The binding site on this Streptomyces PqqD family protein posed a problem of mixed chemistry. Its helices, strand and loops placed leucine, valine and alanine side chains beside polar and charged groups, so a binder had to cover nonpolar surface while replacing the hydrogen bonds to water that any buried polar group would lose. The binder was a nanobody (VHH). Binding was never measured, and every structure and outcome described here came from a structure prediction model.

Target sequence: MTYRLADGVTVAETDGGTVILDLRTGAYRLLNESGAAVLRHLTEHGAQGDAPARAIAELSARHPEAADAIPGDVHLVVRALLEAKVVERS

Starting nanobody: EVQLVESGGGLVQPGGSLRLSCAASGRTFSIHAMGWYRQAPGKGRELVAGINAGGGSTGYADSVKGRFTISRDNAKNTLYLQMNSLRPEDTAVYYCAFSGFGIFPRREEDYEYWGQGTLVTVSS

A model of the two together, with the target as the first chain:
Amino acid sequence: MTYRLADGVTVAETDGGTVILDLRTGAYRLLNESGAAVLRHLTEHGAQGDAPARAIAELSARHPEAADAIPGDVHLVVRALLEAKVVERS
Amino acid sequence: EVQLVESGGGLVQPGGSLRLSCAASGRTFSIHAMGWYRQAPGKGRELVAGINAGGGSTGYADSVKGRFTISRDNAKNTLYLQMNSLRPEDTAVYYCAFSGFGIFPRREEDYEYWGQGTLVTVSS
């Protein structure tokens, strides 16, 4: 399963962190560290296969105290990004 | 530019219950990771409970598991903490905290916006 950023959605780095701007609606969303990591893996150009698994591996290594919860949490973040039309299956 | 206002604190007897509310306001923020923190007198702030963007995944400090429940109403932009079986050691100022879209952080410094707090006193 591969993913891409939806048409009309822009990702920008700001002083306050990574933001998503949806040009279709004017909506603005600040990502926290984990949200930014998930989005990065989903939209990584040329990446193969399982972007959620890459995000899980990165976040579990960085946050070992939360490692048991991270797989489920990442999948829920991916679903939320799809439902918000920030990303699409490709 | 998120504003957070907590309410629902007060004095309660041991074994009692309280429900805290946190009204969140701000433009364009609909699904975000949030948490409840508490700070007892003379102590640092500690995470009590967190909830992810999308609302489906929650986590709790060991000291409150089975007694406290975090939940949210996205239509009302409101976060809740149901506190049951309260103990004197739950006495603290409770703070609502807001992070961006993603997984709720376990570290205090990873939350961008904080409310002013609501005092909960558990005493006979």

Residues were numbered sequentially along each chain, not by an antibody scheme. Every substitution was made in the nanobody, and each variant was compared with the parent sequence, meaning the best design up to that point.

Gly102Ala, in CDR3, was predicted to be severely damaging. The glycine had lightly brushed target Asn32, Ser34, Gly35 and Val77, whereas the alanine variant could not be placed reliably on the target. With four neighbors so close to a residue that lacked a side chain, there was probably no room for even a methyl group.

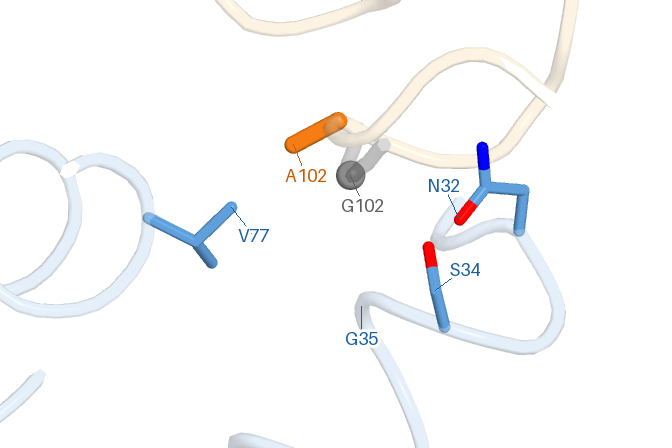
Gly102Ala laid onto the parent pose near target Asn32, Ser34, Gly35 and Val77, with the old residue in gray, the new in orange and the target's in blue. In every panel, a dashed line is a polar contact in that particular model; the text counts only contacts that most of the models share.

Gly102Arg was strongly disfavored by the calculation. The glycine's close approach to the start of a target helix gave way to an uncertain binding mode. Although arginine is flexible and can reach toward solvent, it begins with the same beta carbon as alanine and presumably met the same obstacle.

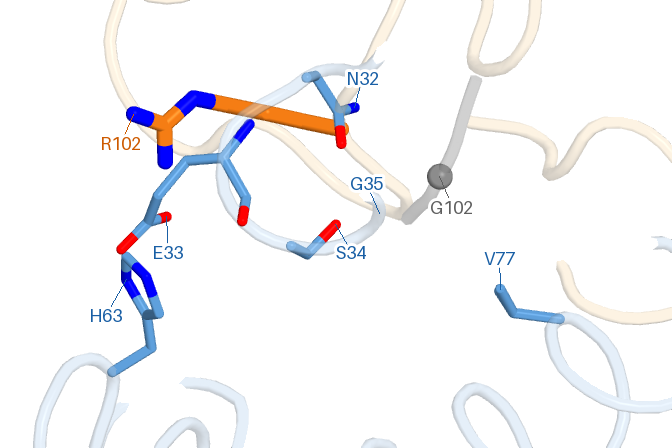
Gly102Arg laid onto the parent pose, with target Asn32, Glu33, Ser34, Gly35, His63 and Val77.

With Gly100Asn, also in CDR3, the modelled interaction became much weaker. The backbone of Gly100 had formed a hydrogen bond with target Asn32, and no dependable arrangement emerged for the variant. The new amide offered hydrogen bonds of its own, but accommodating a side chain may have shifted the backbone away from its partner.

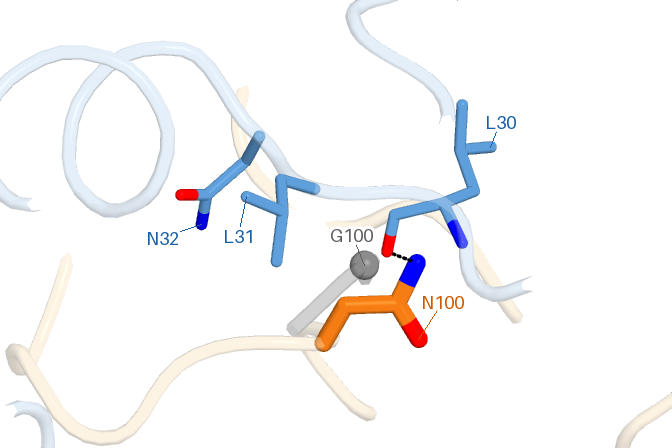
Gly100Asn beside target Leu30, Leu31 and Asn32.

Ser57Val, in CDR2, was predicted to be highly deleterious. Serine had hydrogen-bonded to target Asp73, on a helix, and with valine the docking became doubtful. A hydroxyl is a good donor for a carboxylate, whereas valine's branched hydrocarbon cannot donate at all, so the substitution likely left the acid partly covered and short of a partner.

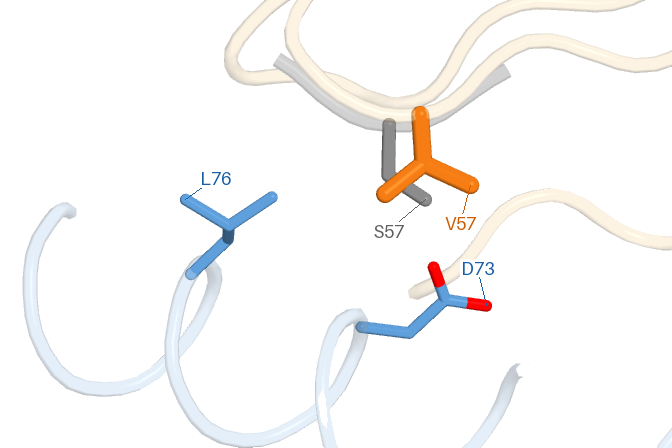
Ser57Val beside target Asp73 and Leu76.

The modelled interface deteriorated sharply with Ile103His. This CDR3 isoleucine had done two jobs, bonding through its backbone to target Asn32 and Ser34 while resting against Ser34 and Asp73. The histidine variant yielded no trustworthy contacts. A flat, polar imidazole was probably a poor match for the space that the branched aliphatic chain had filled.

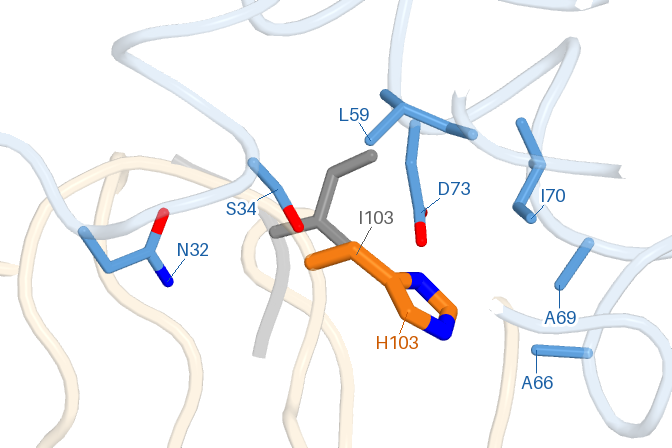
Ile103His among target Asn32, Ser34, Leu59, Ala66, Ala69, Ile70 and Asp73.

The calculation heavily disfavored Gly100Val. In place of a complex with a backbone hydrogen bond to target Asn32, it returned no well-defined geometry. A nonpolar side chain had now fared like a polar one, which suggested that the difficulty lay in space or backbone conformation.

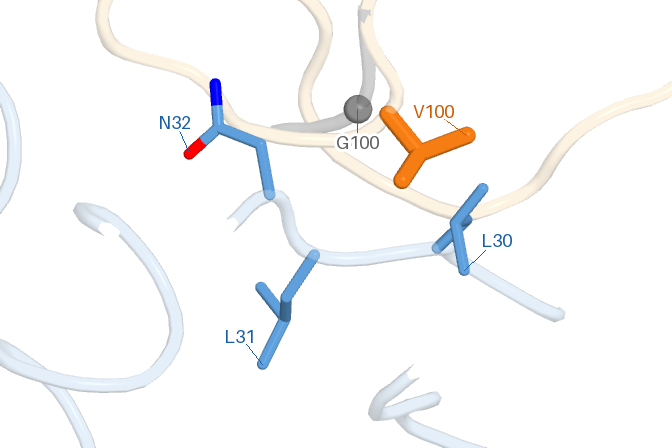
Gly100Val superposed on the parent pose, with target Leu30, Leu31 and Asn32.

Gly100Ser was predicted to be very damaging. Despite serine's small size, the nanobody's position became uncertain, and with it the backbone bond to target Asn32. Glycine readily adopts backbone angles that are costly for other residues, and the loop may have needed that freedom here.

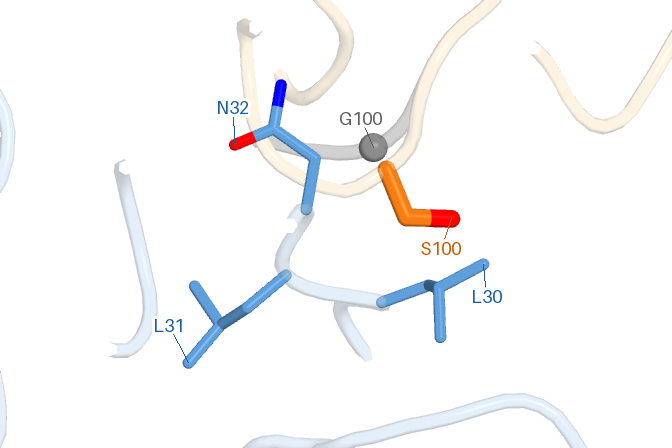
Gly100Ser laid onto the parent pose next to target Leu30, Leu31 and Asn32.

Gly56Asn, in CDR2, was predicted to be advantageous. Glycine had only grazed target Leu76, and the asparagine made no persistent contact with the target in this variant, so the contacts did not explain the gain. Asparagine suits many of the turns that glycine occupies while being less flexible, making an effect on loop shape one possibility. Gly56Asn was carried forward in the parent sequence.

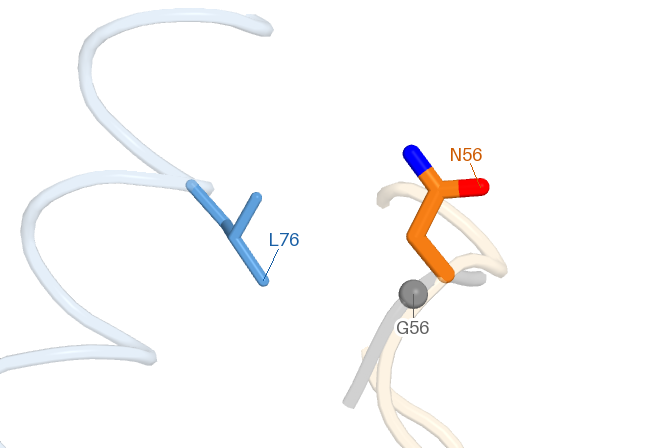
Gly56Asn near target Leu76.

Ile103Tyr made the modelled interaction far weaker than that of the new parent sequence. Isoleucine's fit against target Ser34 and Asp73 had no reliable counterpart in the variant. The large, rigid phenol ring may have displaced the loop, which would also have endangered the backbone bonds to target Asn32 and Ser34.

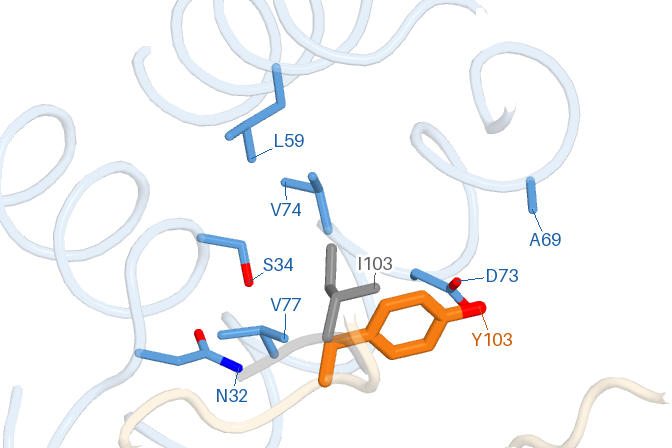
Ile103Tyr superposed on the parent pose among target Asn32, Ser34, Leu59, Ala69, Asp73, Val74 and Val77.

Gly100Ala was predicted to be strongly deleterious. The model no longer settled on the arrangement in which this backbone bonded to target Asn32, or convincingly on any other. Because alanine adds only a methyl group, the result implied that simply having a side chain here was enough to disturb the loop.

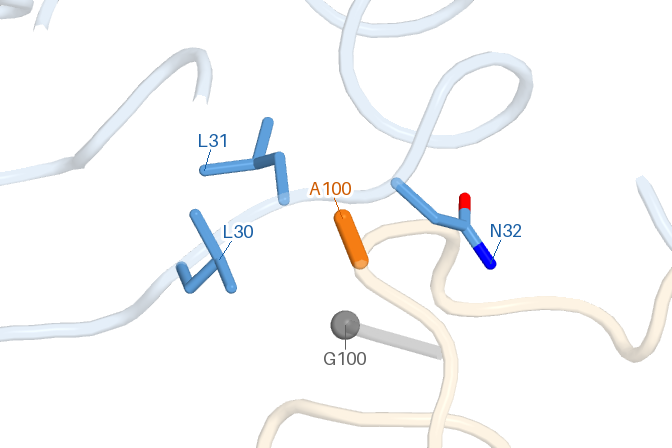
Gly100Ala laid onto the parent pose, with target Leu30, Leu31 and Asn32.

In CDR1, Thr28Trp caused the modelled interface to deteriorate greatly. The nanobody's threonine had made marginal contact with the target's Tyr28. Tryptophan could in principle have stacked against that ring, but the variant had no credible docked structure. The indole may have been too bulky for this spot or may have reshaped CDR1; the faint original contact did not by itself account for so large a loss.

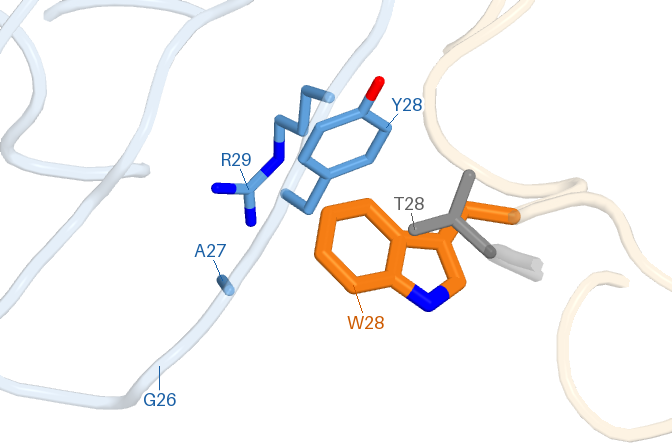
Thr28Trp superposed on the parent pose near target Gly26, Ala27, Tyr28 and Arg29.

Gly102Pro was strongly disfavored by the calculation. Where glycine had tucked in beside target Asn32, Ser34, Gly35 and Val77, proline left the complex unresolved. Its ring adds bulk, restricts the backbone and removes the amide hydrogen. Together with alanine and arginine, it pointed to a position that needed glycine's small size, its flexibility or both.

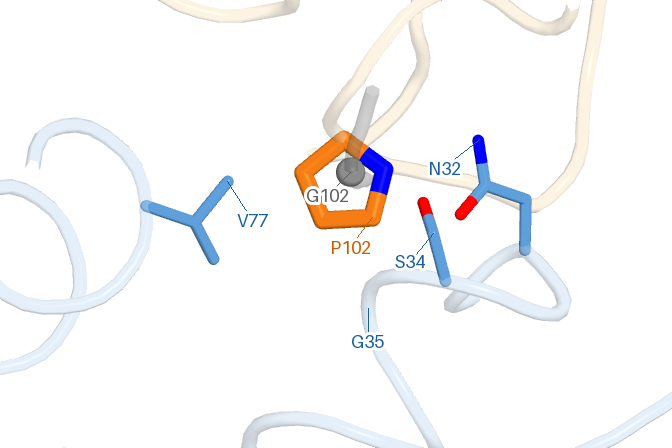
Gly102Pro laid onto the parent pose beside target Asn32, Ser34, Gly35 and Val77.

The modelled interaction weakened greatly with Arg27Leu, in CDR1. Arginine had lain against target Tyr28, whereas leucine kept no consistent contact with the target. A long chain ending in a flat, positive guanidinium group is well suited to an aromatic ring, and the shorter, neutral leucine probably lacked the reach or the charge to take its place.

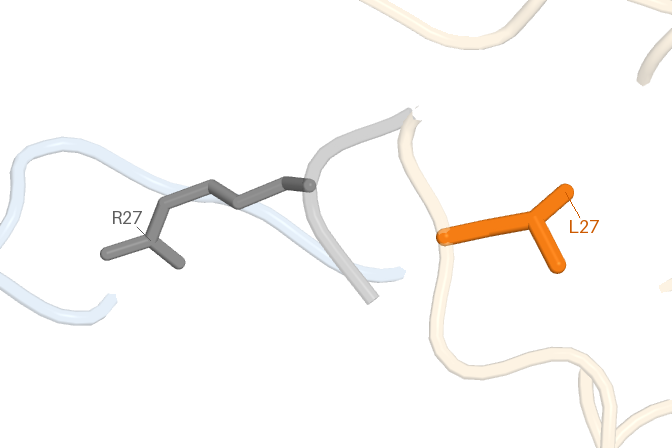
Arg27Leu, with the parent nanobody laid onto the variant's pose and no target residue near enough to be drawn.

Ser57Lys was predicted to be severely damaging. The serine's hydrogen bond to target Asp73 was not replaced by any dependable salt bridge, since the placement of the whole nanobody became unclear. Lysine carried the complementary charge but was likely too long for a gap that serine spanned. Along with the valine result, this suggested a need for a donor that was also small.

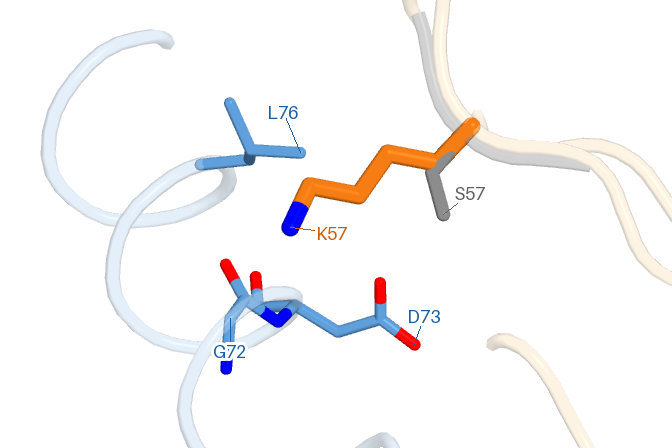
Ser57Lys superposed on the parent pose, with target Gly72, Asp73 and Leu76.

Gly100Val, this time in the parent sequence containing Asn56, was again heavily disfavored by the calculation. As before, glycine's backbone bond to target Asn32 gave way to an ill-defined complex. The gain in CDR2 had apparently done nothing to relax the constraint on CDR3.

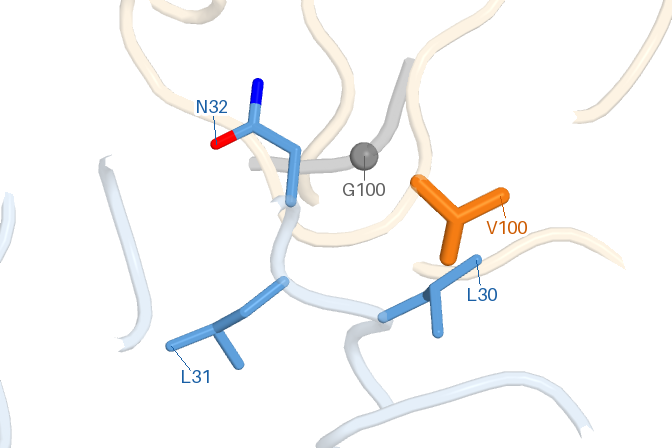
Gly100Val laid onto the parent pose alongside target Leu30, Leu31 and Asn32.

With Ile103Val, the modelled interface deteriorated sharply. Valine retained the beta branch and hydrocarbon character and was only one carbon smaller, yet the contacts with target Asn32, Ser34 and Asp73 could no longer be assigned with confidence. That carbon may have helped fill the space near target Leu59, Val74 and Val77. Losses with two rings and one shorter chain argued for a close match to isoleucine's shape.

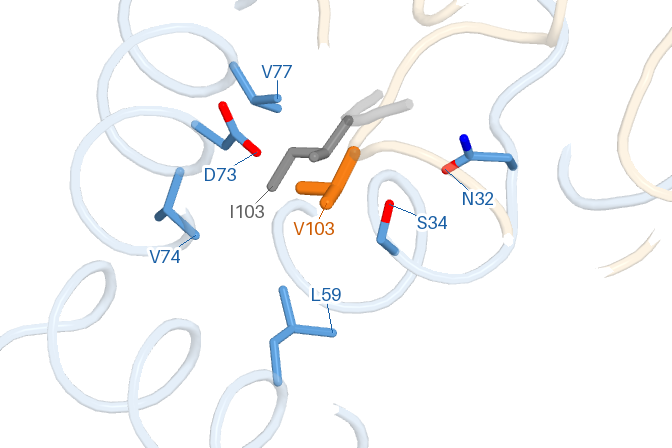
Ile103Val among target Asn32, Ser34, Leu59, Asp73, Val74 and Val77.

Gly100Pro was predicted to be highly deleterious. No convincing binding mode succeeded the one in which glycine bonded to target Asn32. Proline has the most restricted backbone of any residue, and the outcome agreed with the inference from asparagine, valine, serine and alanine that this stretch of the loop depended on glycine.

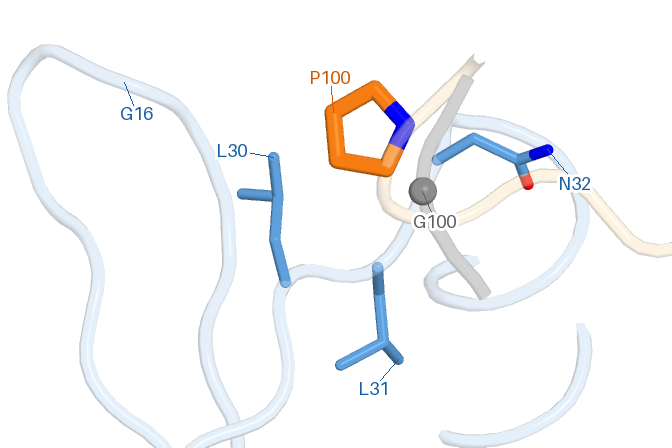
Gly100Pro superposed on the parent pose near target Gly16, Leu30, Leu31 and Asn32.

Arg106Ala, farther along CDR3, left the modelled interaction much weaker. Arginine had leaned on Glu65 and Ala66 in a target loop, and after its truncation the nanobody's orientation was uncertain. Alanine probably could not reach that loop, and it also removed a positive charge from the vicinity of an acidic side chain. This variant could not separate the effects of packing and charge.

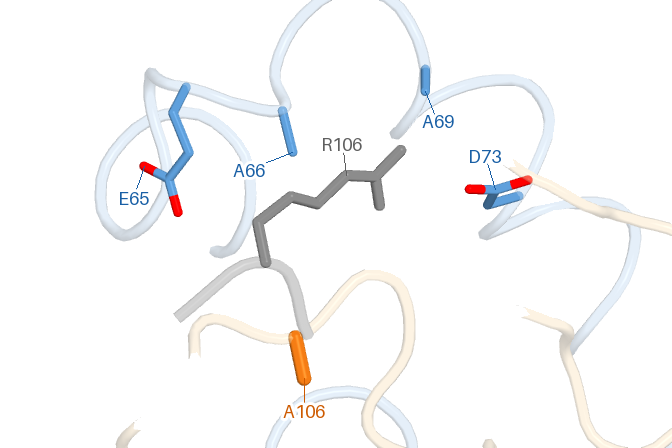
Arg106Ala laid onto the parent pose, with target Glu65, Ala66, Ala69 and Asp73.

Asp110Asn, also in CDR3, was predicted to be beneficial. Aspartate had just skimmed target His63, and asparagine held no lasting contact with the target, so direct contacts offered no explanation. The substitution removed a negative charge with little change in shape, which might have eased repulsion from acidic target residues such as Glu65 or altered how CDR3 folded. It was retained in the parent sequence.

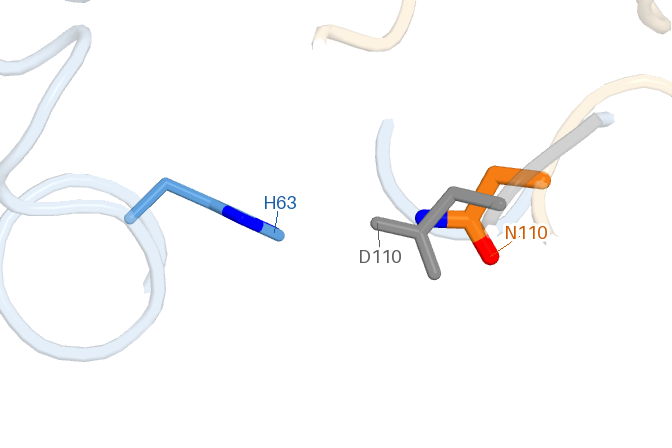
Asp110Asn near target His63.

The best design overall was Gly56Asn + Asp110Asn, which the calculation strongly favored over the starting nanobody.

Final nanobody: EVQLVESGGGLVQPGGSLRLSCAASGRTFSIHAMGWYRQAPGKGRELVAGINAGGNSTGYADSVKGRFTISRDNAKNTLYLQMNSLRPEDTAVYYCAFSGFGIFPRREENYEYWGQGTLVTVSS

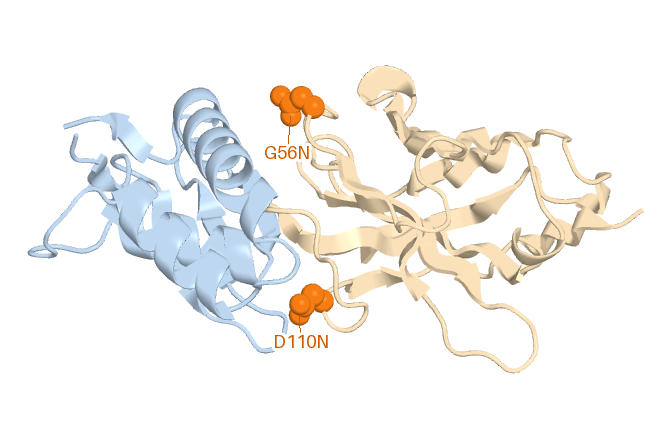
The whole final complex, with the target in pale blue, the nanobody in pale orange and the side chains introduced by Gly56Asn + Asp110Asn as orange spheres.

The final interface was predicted with confidence and centered on CDR3. Nanobody Ser99 and the backbones of Gly100, Phe101 and Ile103 all hydrogen-bonded to target Asn32, with further backbone bonds from Phe101 to target Leu30 and from Ile103 to target Ser34. Phe101 also nestled against target Leu31, Val77, Ala80 and Leu81, so one short segment met both the polar and the nonpolar demands of the site. Around it, nanobody Ile31 rested on target Arg29, and nanobody Arg107 formed a salt bridge with target Glu65 and a hydrogen bond to the backbone of target Arg62. Nanobody Asn56, which had lacked a stable contact when introduced, lay against target Leu76 in this model.

For this target, the predictions favored a CDR3 whose backbone could closely approach target Asn32, with glycine at nanobody positions 100 and 102 and isoleucine at 103. The modelled contacts also supported an aromatic ring at 101, a small polar residue at 99 and a positive one at 107, although these positions were never varied. Outside that core, the predictions favored serine at 57 as a small donor to target Asp73, arginine at 27 against target Tyr28, and arginine at 106 against target Glu65 and Ala66. They disfavored adding side chains at 100 or 102, changing the shape at 103, putting a nonpolar or long residue at 57, exchanging the arginine at 27 or 106 for a shorter nonpolar residue, and placing tryptophan at nanobody position 28. The predicted gains came from asparagine at 56 and 110, both modest changes at positions that had scarcely engaged the target.